Researcher: The target is a nonstructural protein from unclassified Microviridae, possibly a single domain of it: MTRYILYLEFPREMYLDSPSKMRKMFLDFTEYVRLFFINRNFYSFSIDYVRELILVDVNSSRYDEANSLLDELEDSLSTTKFESFYSIF

The starting design is a 91-residue minibinder: MLKEFPFRIVDPDTLDSVYYALVADDDGNVVHKELPSADSTMSLNMVIDRLQALGVTKESVLKVVDPIAKDNPLVKRPRRNVIRIYKRRQQ

Predicted structure:
Amino acid sequence: MTRYILYLEFPREMYLDSPSKMRKMFLDFTEYVRLFFINRNFYSFSIDYVRELILVDVNSSRYDEANSLLDELEDSLSTTKFESFYSIF
Amino acid sequence: MLKEFPFRIVDPDTLDSVYYALVADDDGNVVHKELPSADSTMSLNMVIDRLQALGVTKESVLKVVDPIAKDNPLVKRPRRNVIRIYKRRQQ
Repeated sequence: MTRYILYLEFPREMYLDSPSKMRKMFLDFTEYVRLFFINRNFYSFSIDYVRELILVDVNSSRYDEANSLLDELEDSLSTTKFESFYSIF
Repeated sequence: MLKEFPFRIVDPDTLDSVYYALVADDDGNVVHKELPSADSTMSLNMVIDRLQALGVTKESVLKVVDPIAKDNPLVKRPRRNVIRIYKRRQQ
């Protein structure tokens, strides 16, 4: 089983005006990623709303599919407001 | 003058954050250090961009970051993040 973790990071000089705006940015990010996955019939993900993480859990038989999807997702994210702020490990 | 670029890695088993900084000197050398905590962190994309603006090559950054992501004792399975990092190097 392989896990990928997607999340946002904001350096202090780019800090949004309020915690609610940062939370909204996370919620917008999760909605974007969720729709991206669902539109491609990928459902092996969950959202940790407390830690603000997106968890992608993949067994070895689907590893290549997941990597290709995450590569495509990163290409898609490069044209969004999330471009500078996301991390995937 | 040393410049520090803090970032975090999330342990996939515990979901806890482990904090690091990449540290660049005036000669373009990059090392890492583990931090006990950080007030602010940045995404890997931003770390790479900031170091490249200082003249540090993507290859030098990835040589420091890849061992952290791959050989970190908190990361207990094979990682494919290397592919995504190398993809960004070529863009």

What does the site look like?

Modeller: All structures here are computed, and every stated effect on binding comes from a calculation rather than a measurement. Binder Arg8 makes a backbone hydrogen bond to target Tyr7 and a salt bridge with target Glu9, while binder Val10 and Leu15 cover a hydrophobic patch of target Ile5, Leu53 and Leu55. Binder Ile9 and Leu44 meet target Phe89, and binder Ser43 and Asn45 hydrogen-bond to the target's backbone. From the binder's third helix, Arg84 and Lys87 pair with target Glu74 and Asp75.

Researcher: Taking that design as the parent, what does the binder mutant S40T+R84K do?

Modeller: It comes out behind in the prediction. Binder Thr40 rests against target Arg12 but lacks the serine's hydrogen bond to that residue's backbone. Binder Lys84 still touches target Glu74, though its salt bridge moves to target Asp75. Either change could be responsible.

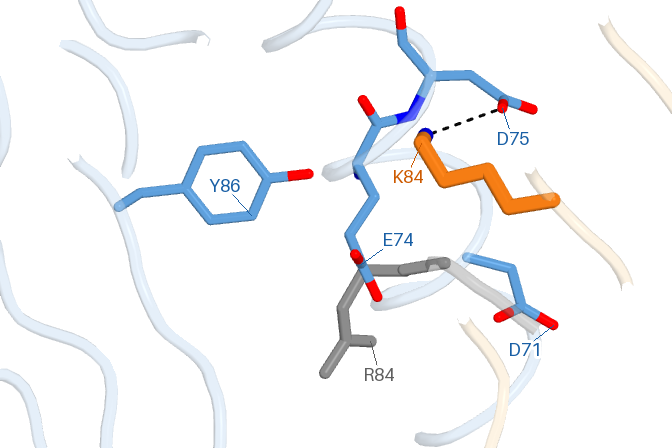
R84K near target Glu74 and Asp75, with the old binder laid onto the new pose, the old side chain gray, the new one orange and target residues blue. In every panel, a dashed line is a polar contact in that particular model; the description keeps to bonds found in a majority of the models.

Researcher: What about R8E+T41V?

Modeller: That is a large predicted loss. In the parent, binder Arg8 and Thr41 both make polar contacts with target Glu9. The mutant cannot be placed reliably, but a like charge at one position and no hydroxyl at the other would plausibly leave that glutamate without partners.

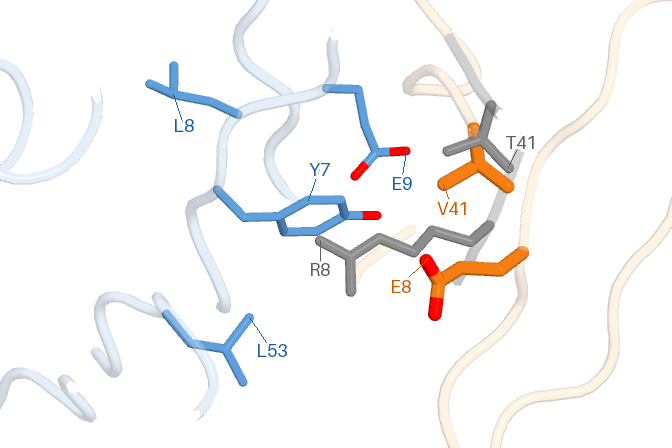
R8E+T41V laid onto the earlier design's pose, beside target Tyr7 and Glu9.

Researcher: And N72D+P78L?

Modeller: It is predicted to boost binding greatly and becomes the parent. Binder Leu78 lies against target Phe89, where the proline had no lasting contact, while binder position 72 stays out of the interface. Binder Arg77 and Asn81 gain hydrogen bonds to the backbone of target Phe89 and Ile88. Removing a proline may let the third helix settle against the target, although neither mutation is tested alone.

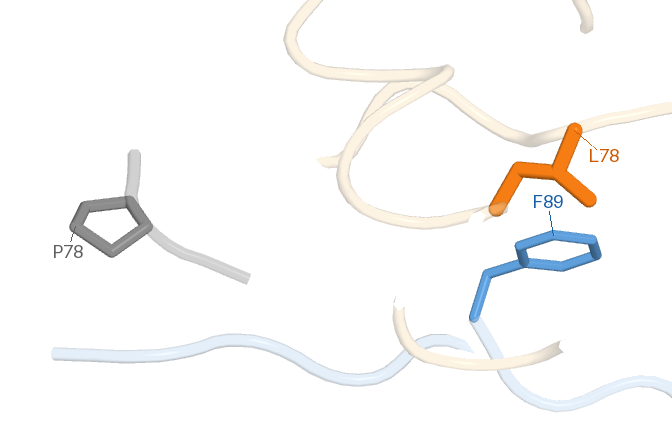
P78L beside target Phe89, with the old binder laid onto the new pose.

Researcher: How does P12E+L78V fare?

Modeller: The predicted effect is negative. Binder Pro12 sits against target Arg3 and Ile5, whereas Glu12 offers only a backbone hydrogen bond to that arginine. The shorter binder Val78 scarcely reaches target Phe89. Both positions give up packing, so the cause could lie with either.

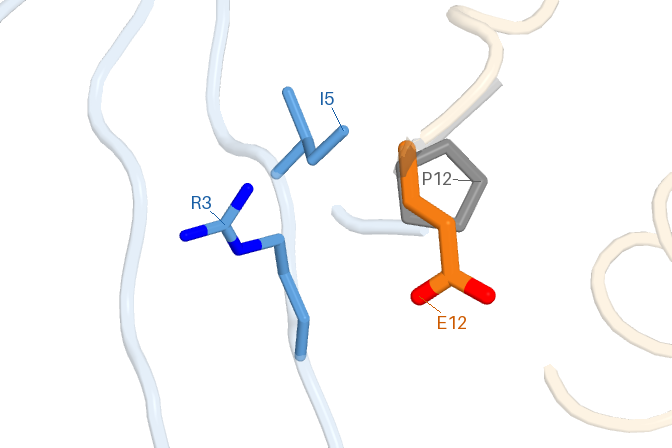
P12E with target Arg3 and Ile5.

Researcher: What happens with P12L+L15A?

Modeller: It is computed to be strongly unfavorable. Binder Leu12 keeps the proline's contacts and adds target Leu53, but binder Ala15 loses target Leu53 and Leu55 and only grazes target Arg51. Binder Val10 also leaves target Ile5. Uncovering the hydrophobic patch is the likely cost.

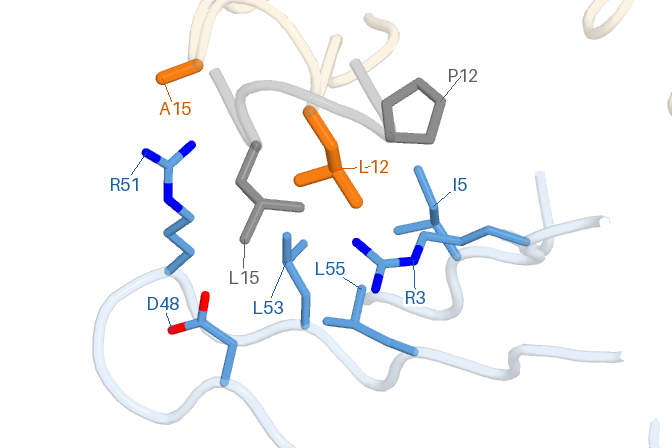
P12L+L15A among target Arg3, Ile5, Arg51, Leu53 and Leu55.

Researcher: How about R8E+I9Y?

Modeller: This mutant falls far behind in the prediction. Binder Glu8 retains the backbone hydrogen bond to target Tyr7, but puts a negative charge beside target Glu9 in place of a salt bridge. Binder Tyr9 still meets target Phe89, while binder Leu78 no longer does. Repulsion probably contributes, perhaps along with crowding by the tyrosine.

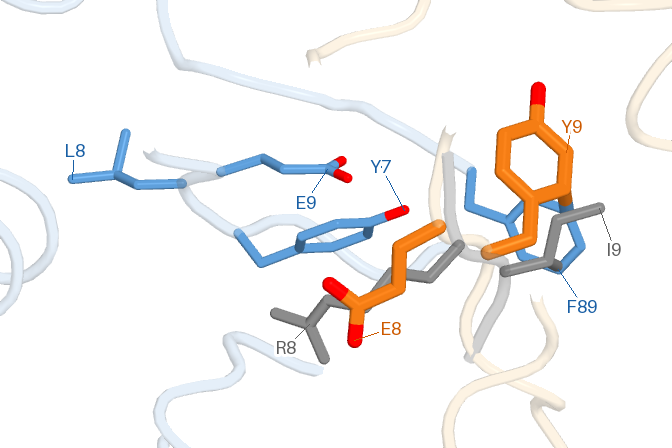
R8E+I9Y with target Tyr7, Glu9 and Phe89.

Researcher: What does T41F+R84K do?

Modeller: Predicted binding is essentially unchanged, and the parent stays. Binder Phe41 replaces a hydrogen bond to target Glu9 with packing, and binder Lys84 pairs with target Asp71 and Glu74 just as the arginine does. This suggests that the threonine's hydrogen bond is dispensable and that either positive side chain can serve here.

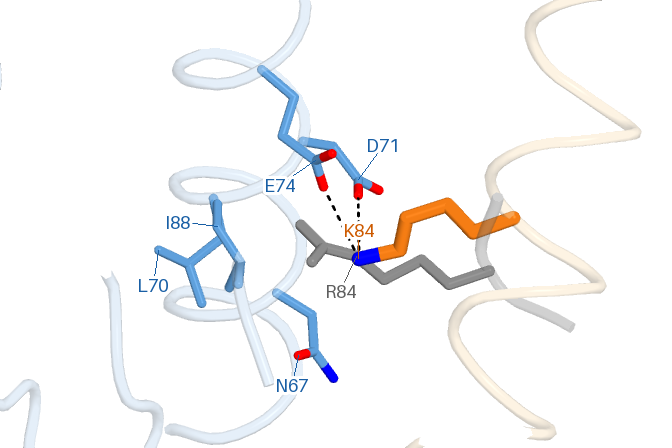
R84K with target Asp71 and Glu74.

Researcher: And L15N+L78Y?

Modeller: The pair is predicted to diminish binding. Binder Asn15 hydrogen-bonds with target Arg3 and Arg51 but gives up target Leu53 and Leu55, while binder Tyr78 keeps the contact with target Phe89. The new polar contacts, including a salt bridge from binder Asp16 to target Arg51, seem a poor exchange for hydrophobic cover.

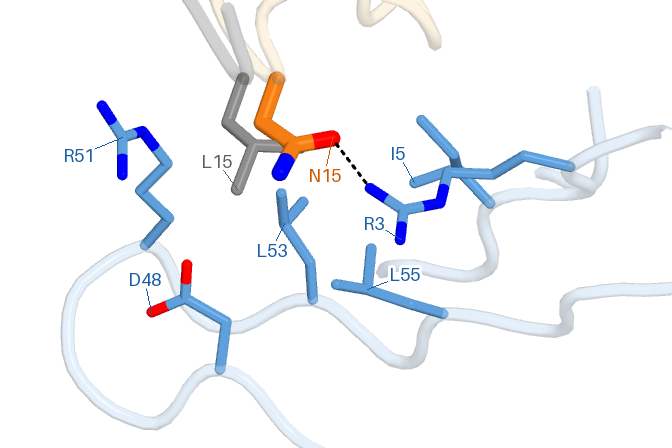
L15N with target Arg3, Arg51, Leu53 and Leu55.

Researcher: Where does L15W+R80Y land?

Modeller: Behind the parent in the prediction. Binder Trp15 touches the same target residues as the leucine, so its contacts offer no explanation. Binder Arg80 lies against target Tyr4, whereas Tyr80 merely brushes target Asn67. Binder Asn81 also loses target Phe89, and binder Arg84 its salt bridge with target Asp71, so the third helix may sit less well.

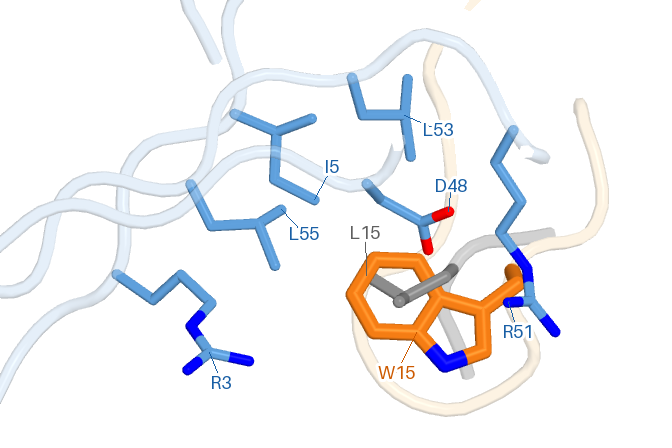
L15W with target Arg51, Leu53 and Leu55.

Researcher: What is the effect of K58E+L78E?

Modeller: The predicted effect is positive, and both mutations carry forward. Binder position 58 has no steady contact either way, and binder Glu78 largely gives up the leucine's packing on target Phe89. Elsewhere, binder Asn45 gains a hydrogen bond to the backbone of target Tyr86, but that also appears in mutants that fall behind. The contacts do not explain this gain.

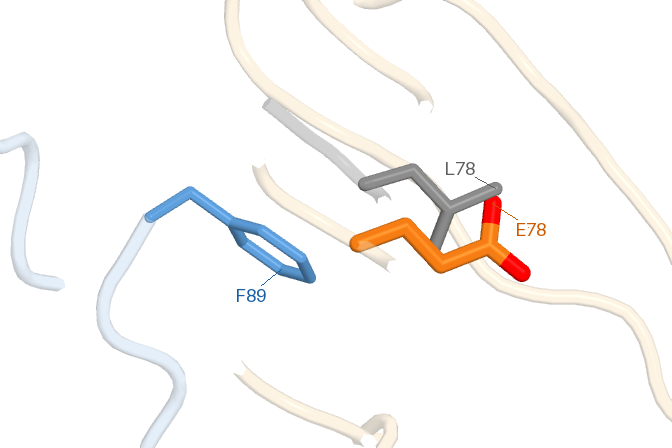
L78E beside target Phe89.

Researcher: What about L15F+R84L?

Modeller: A large loss is predicted. Binder Phe15 keeps target Arg51 but loses target Leu53. Binder Leu84 cannot form the arginine's salt bridges with target Asp71 and Glu74, and hardly touches the target. A nonpolar side chain probably suits that acidic surface poorly, though the phenylalanine may share the blame.

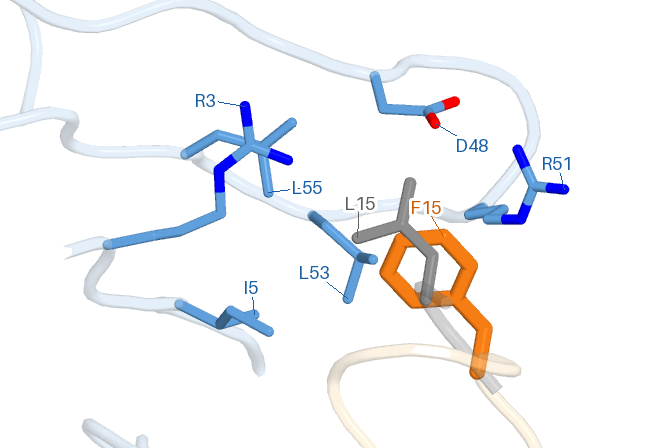
L15F with target Arg51, Leu53 and Leu55.

Researcher: How does E78L+N81R compare?

Modeller: It comes out about level in the prediction and is not kept. Binder Leu78 regains target Phe89. Binder Arg81 preserves the asparagine's hydrogen bond to the backbone of target Ile88 and adds a salt bridge with target Glu74. However, binder Arg88 loses its own bridge to that glutamate, so the changes may cancel.

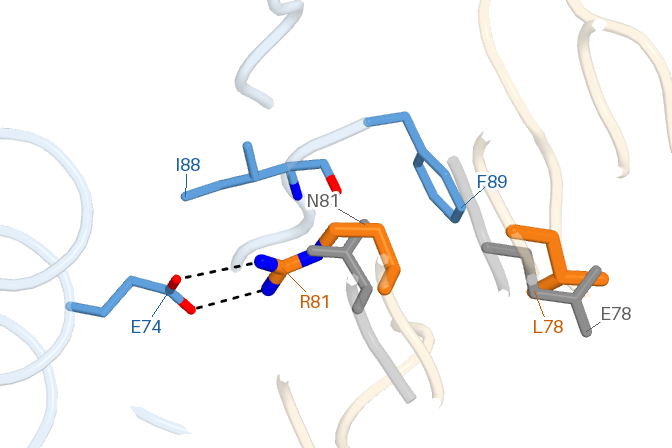
E78L+N81R with target Glu74, Ile88 and Phe89.

Researcher: And R77E+N81M?

Modeller: It is predicted to diminish binding sharply. Binder Arg77 hydrogen-bonds to the backbone of target Arg3 and Phe89, near the two ends of the chain, whereas Glu77 holds no contact. Binder Met81 still touches target Phe89 but loses the bond to target Ile88. The target's backbone here appears to need hydrogen-bond donors, which neither new side chain supplies.

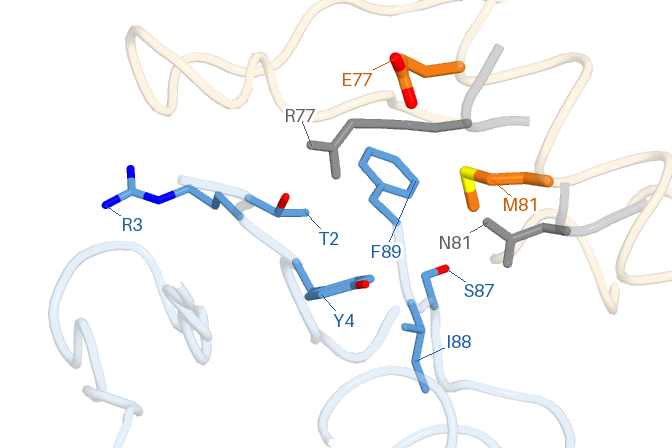
R77E+N81M with target Arg3, Ile88 and Phe89.

Researcher: What comes of D39Y+N81R?

Modeller: A predicted gain, which makes this the parent. Binder Tyr39 lies against target Arg12, which the aspartate hardly reached. Binder Arg81 again adds a salt bridge with target Glu74 and packing on target Ile88 while keeping the hydrogen bond. Since N81R made no net difference alongside E78L, the gain may depend on the tyrosine or on retaining binder Glu78.

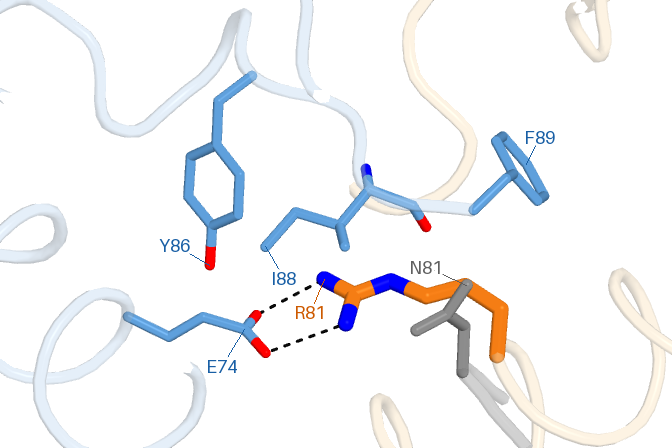
N81R with target Glu74, Ile88 and Phe89.

Researcher: How does R8K+P12S do?

Modeller: It is computed to be unfavorable. Binder Lys8 keeps the backbone hydrogen bond to target Tyr7 but forms no salt bridge with target Glu9. Binder Ser12 touches target Arg3 and Ile5 as the proline does. Arginine's reach and forked tip may matter beyond its charge, and losing proline's rigidity could also cost something.

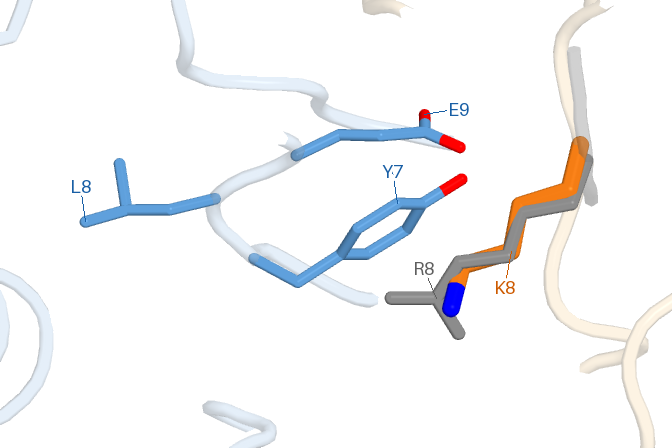
R8K with target Tyr7 and Glu9.

Researcher: What about R81M+R88Y?

Modeller: The predicted effect is strongly negative. Binder Met81 still rests on target Ile88 and Phe89, but without the arginine's hydrogen bond or salt bridge. Binder Arg88 pairs with target Glu74 and Asp75, whereas Tyr88 finds no stable partner. Binder Arg84 picks up target Glu74, apparently too little to replace two positive charges along the acidic helix.

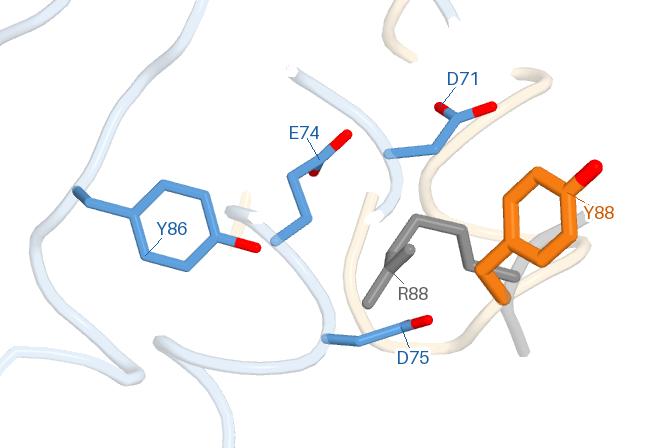
R88Y with target Asp71, Glu74 and Asp75.

Researcher: And L15Q+M46W?

Modeller: That mutant comes out far behind in the prediction. In the parent, binder Leu15 covers target Arg51, Leu53 and Leu55, and binder Met46 touches target Ser84. No trustworthy arrangement emerges for the mutant, so I can only infer that glutamine is too polar for the patch, tryptophan too bulky for its place, or both.

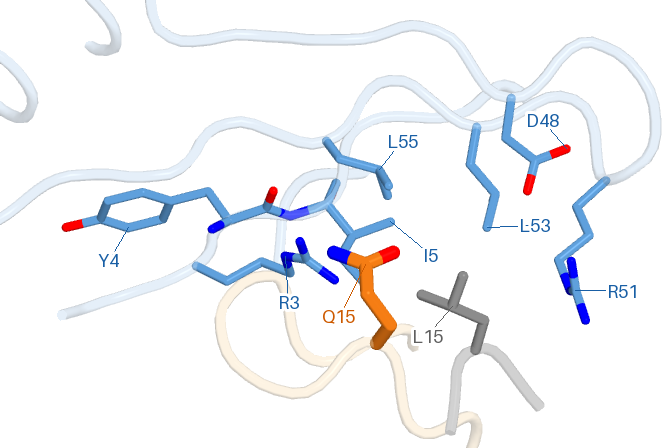
L15Q laid onto the earlier design's pose, near target Arg51, Leu53 and Leu55.

Researcher: What does S43D+N45I do?

Modeller: It is computed to be highly unfavorable. Binder Ser43 and Asn45 hydrogen-bond to the backbone of target Ser84 and Tyr86 in the parent. The mutant's placement is uncertain, but neither aspartate nor isoleucine has a side-chain donor, which could explain the loss.

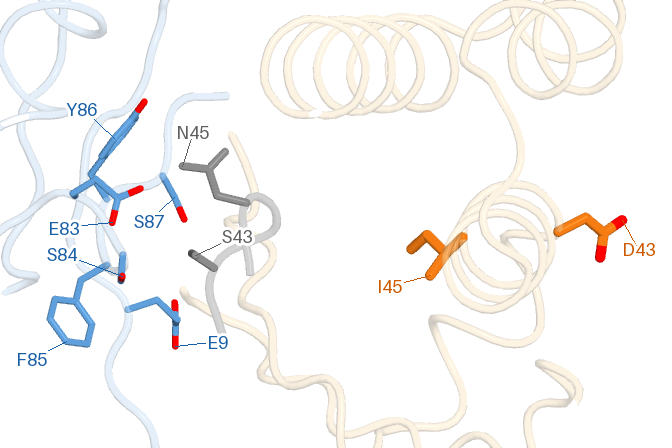
S43D+N45I laid onto the earlier design's pose, near target Ser84, Phe85 and Tyr86.

Researcher: How does I9R+L44M fare?

Modeller: It brings a large predicted loss. Binder Ile9 and Leu44 both lie against target Phe89 in the parent. Binder Arg9 still touches the ring but brings a charge, while binder Met44 leaves it and only skims target Ser87. The phenylalanine probably prefers its branched, nonpolar neighbours.

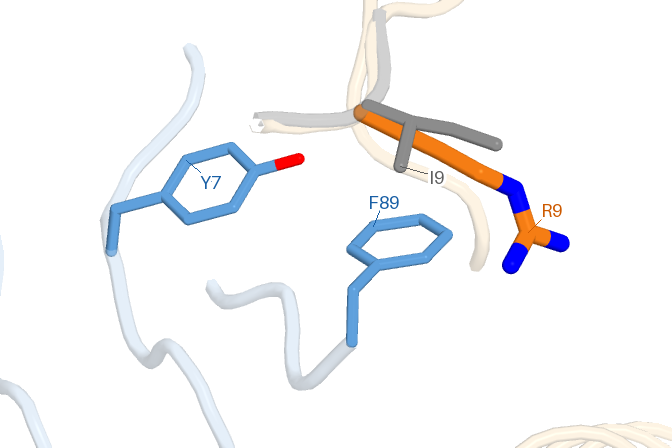
I9R with target Tyr7 and Phe89.

Researcher: Which design is best overall?

Modeller: The one carrying D39Y+K58E+N72D+P78E+N81R, which comes out far ahead of the start in the prediction and has a confidently modelled interface: MLKEFPFRIVDPDTLDSVYYALVADDDGNVVHKELPSAYSTMSLNMVIDRLQALGVTEESVLKVVDPIAKDDPLVKRERRRVIRIYKRRQQ

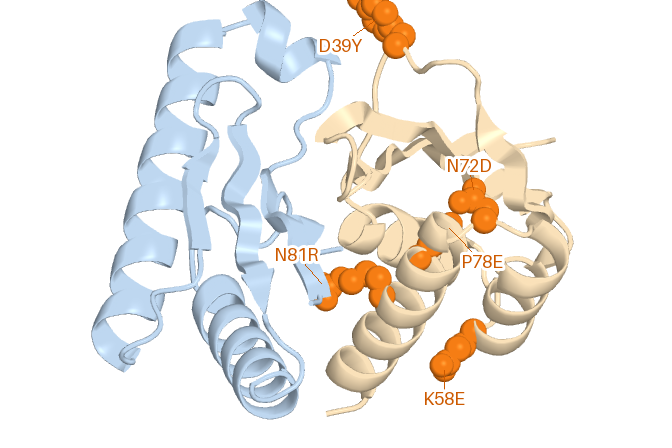
The whole final complex, with the target pale blue, the binder pale orange and side chains that differ from the start as orange spheres.

Researcher: So what does this target want from a binder?

Modeller: The mutations come in pairs, so preferences at single positions are inferences. The predictions favor arginine at binder position 8, facing target Tyr7 and Glu9, and aliphatic side chains on the hydrophobic patches: binder Leu15, with the unvaried Val10, over target Ile5, Leu53 and Leu55, and binder Ile9 and Leu44 against target Phe89. They favor hydrogen-bond donors at binder positions 43, 45, 77 and 81 for the target's backbone, and positive charges at binder positions 81, 84 and 88 for target Asp71, Glu74 and Asp75. Binder Tyr39 may help against target Arg12, and binder position 78 need not be hydrophobic.

The predictions argue against proline at binder position 78, an acid facing target Glu9, and small, polar or aromatic replacements for binder Leu15. They also disfavor stripping away the donors or the positive charges that face the target's acidic helix.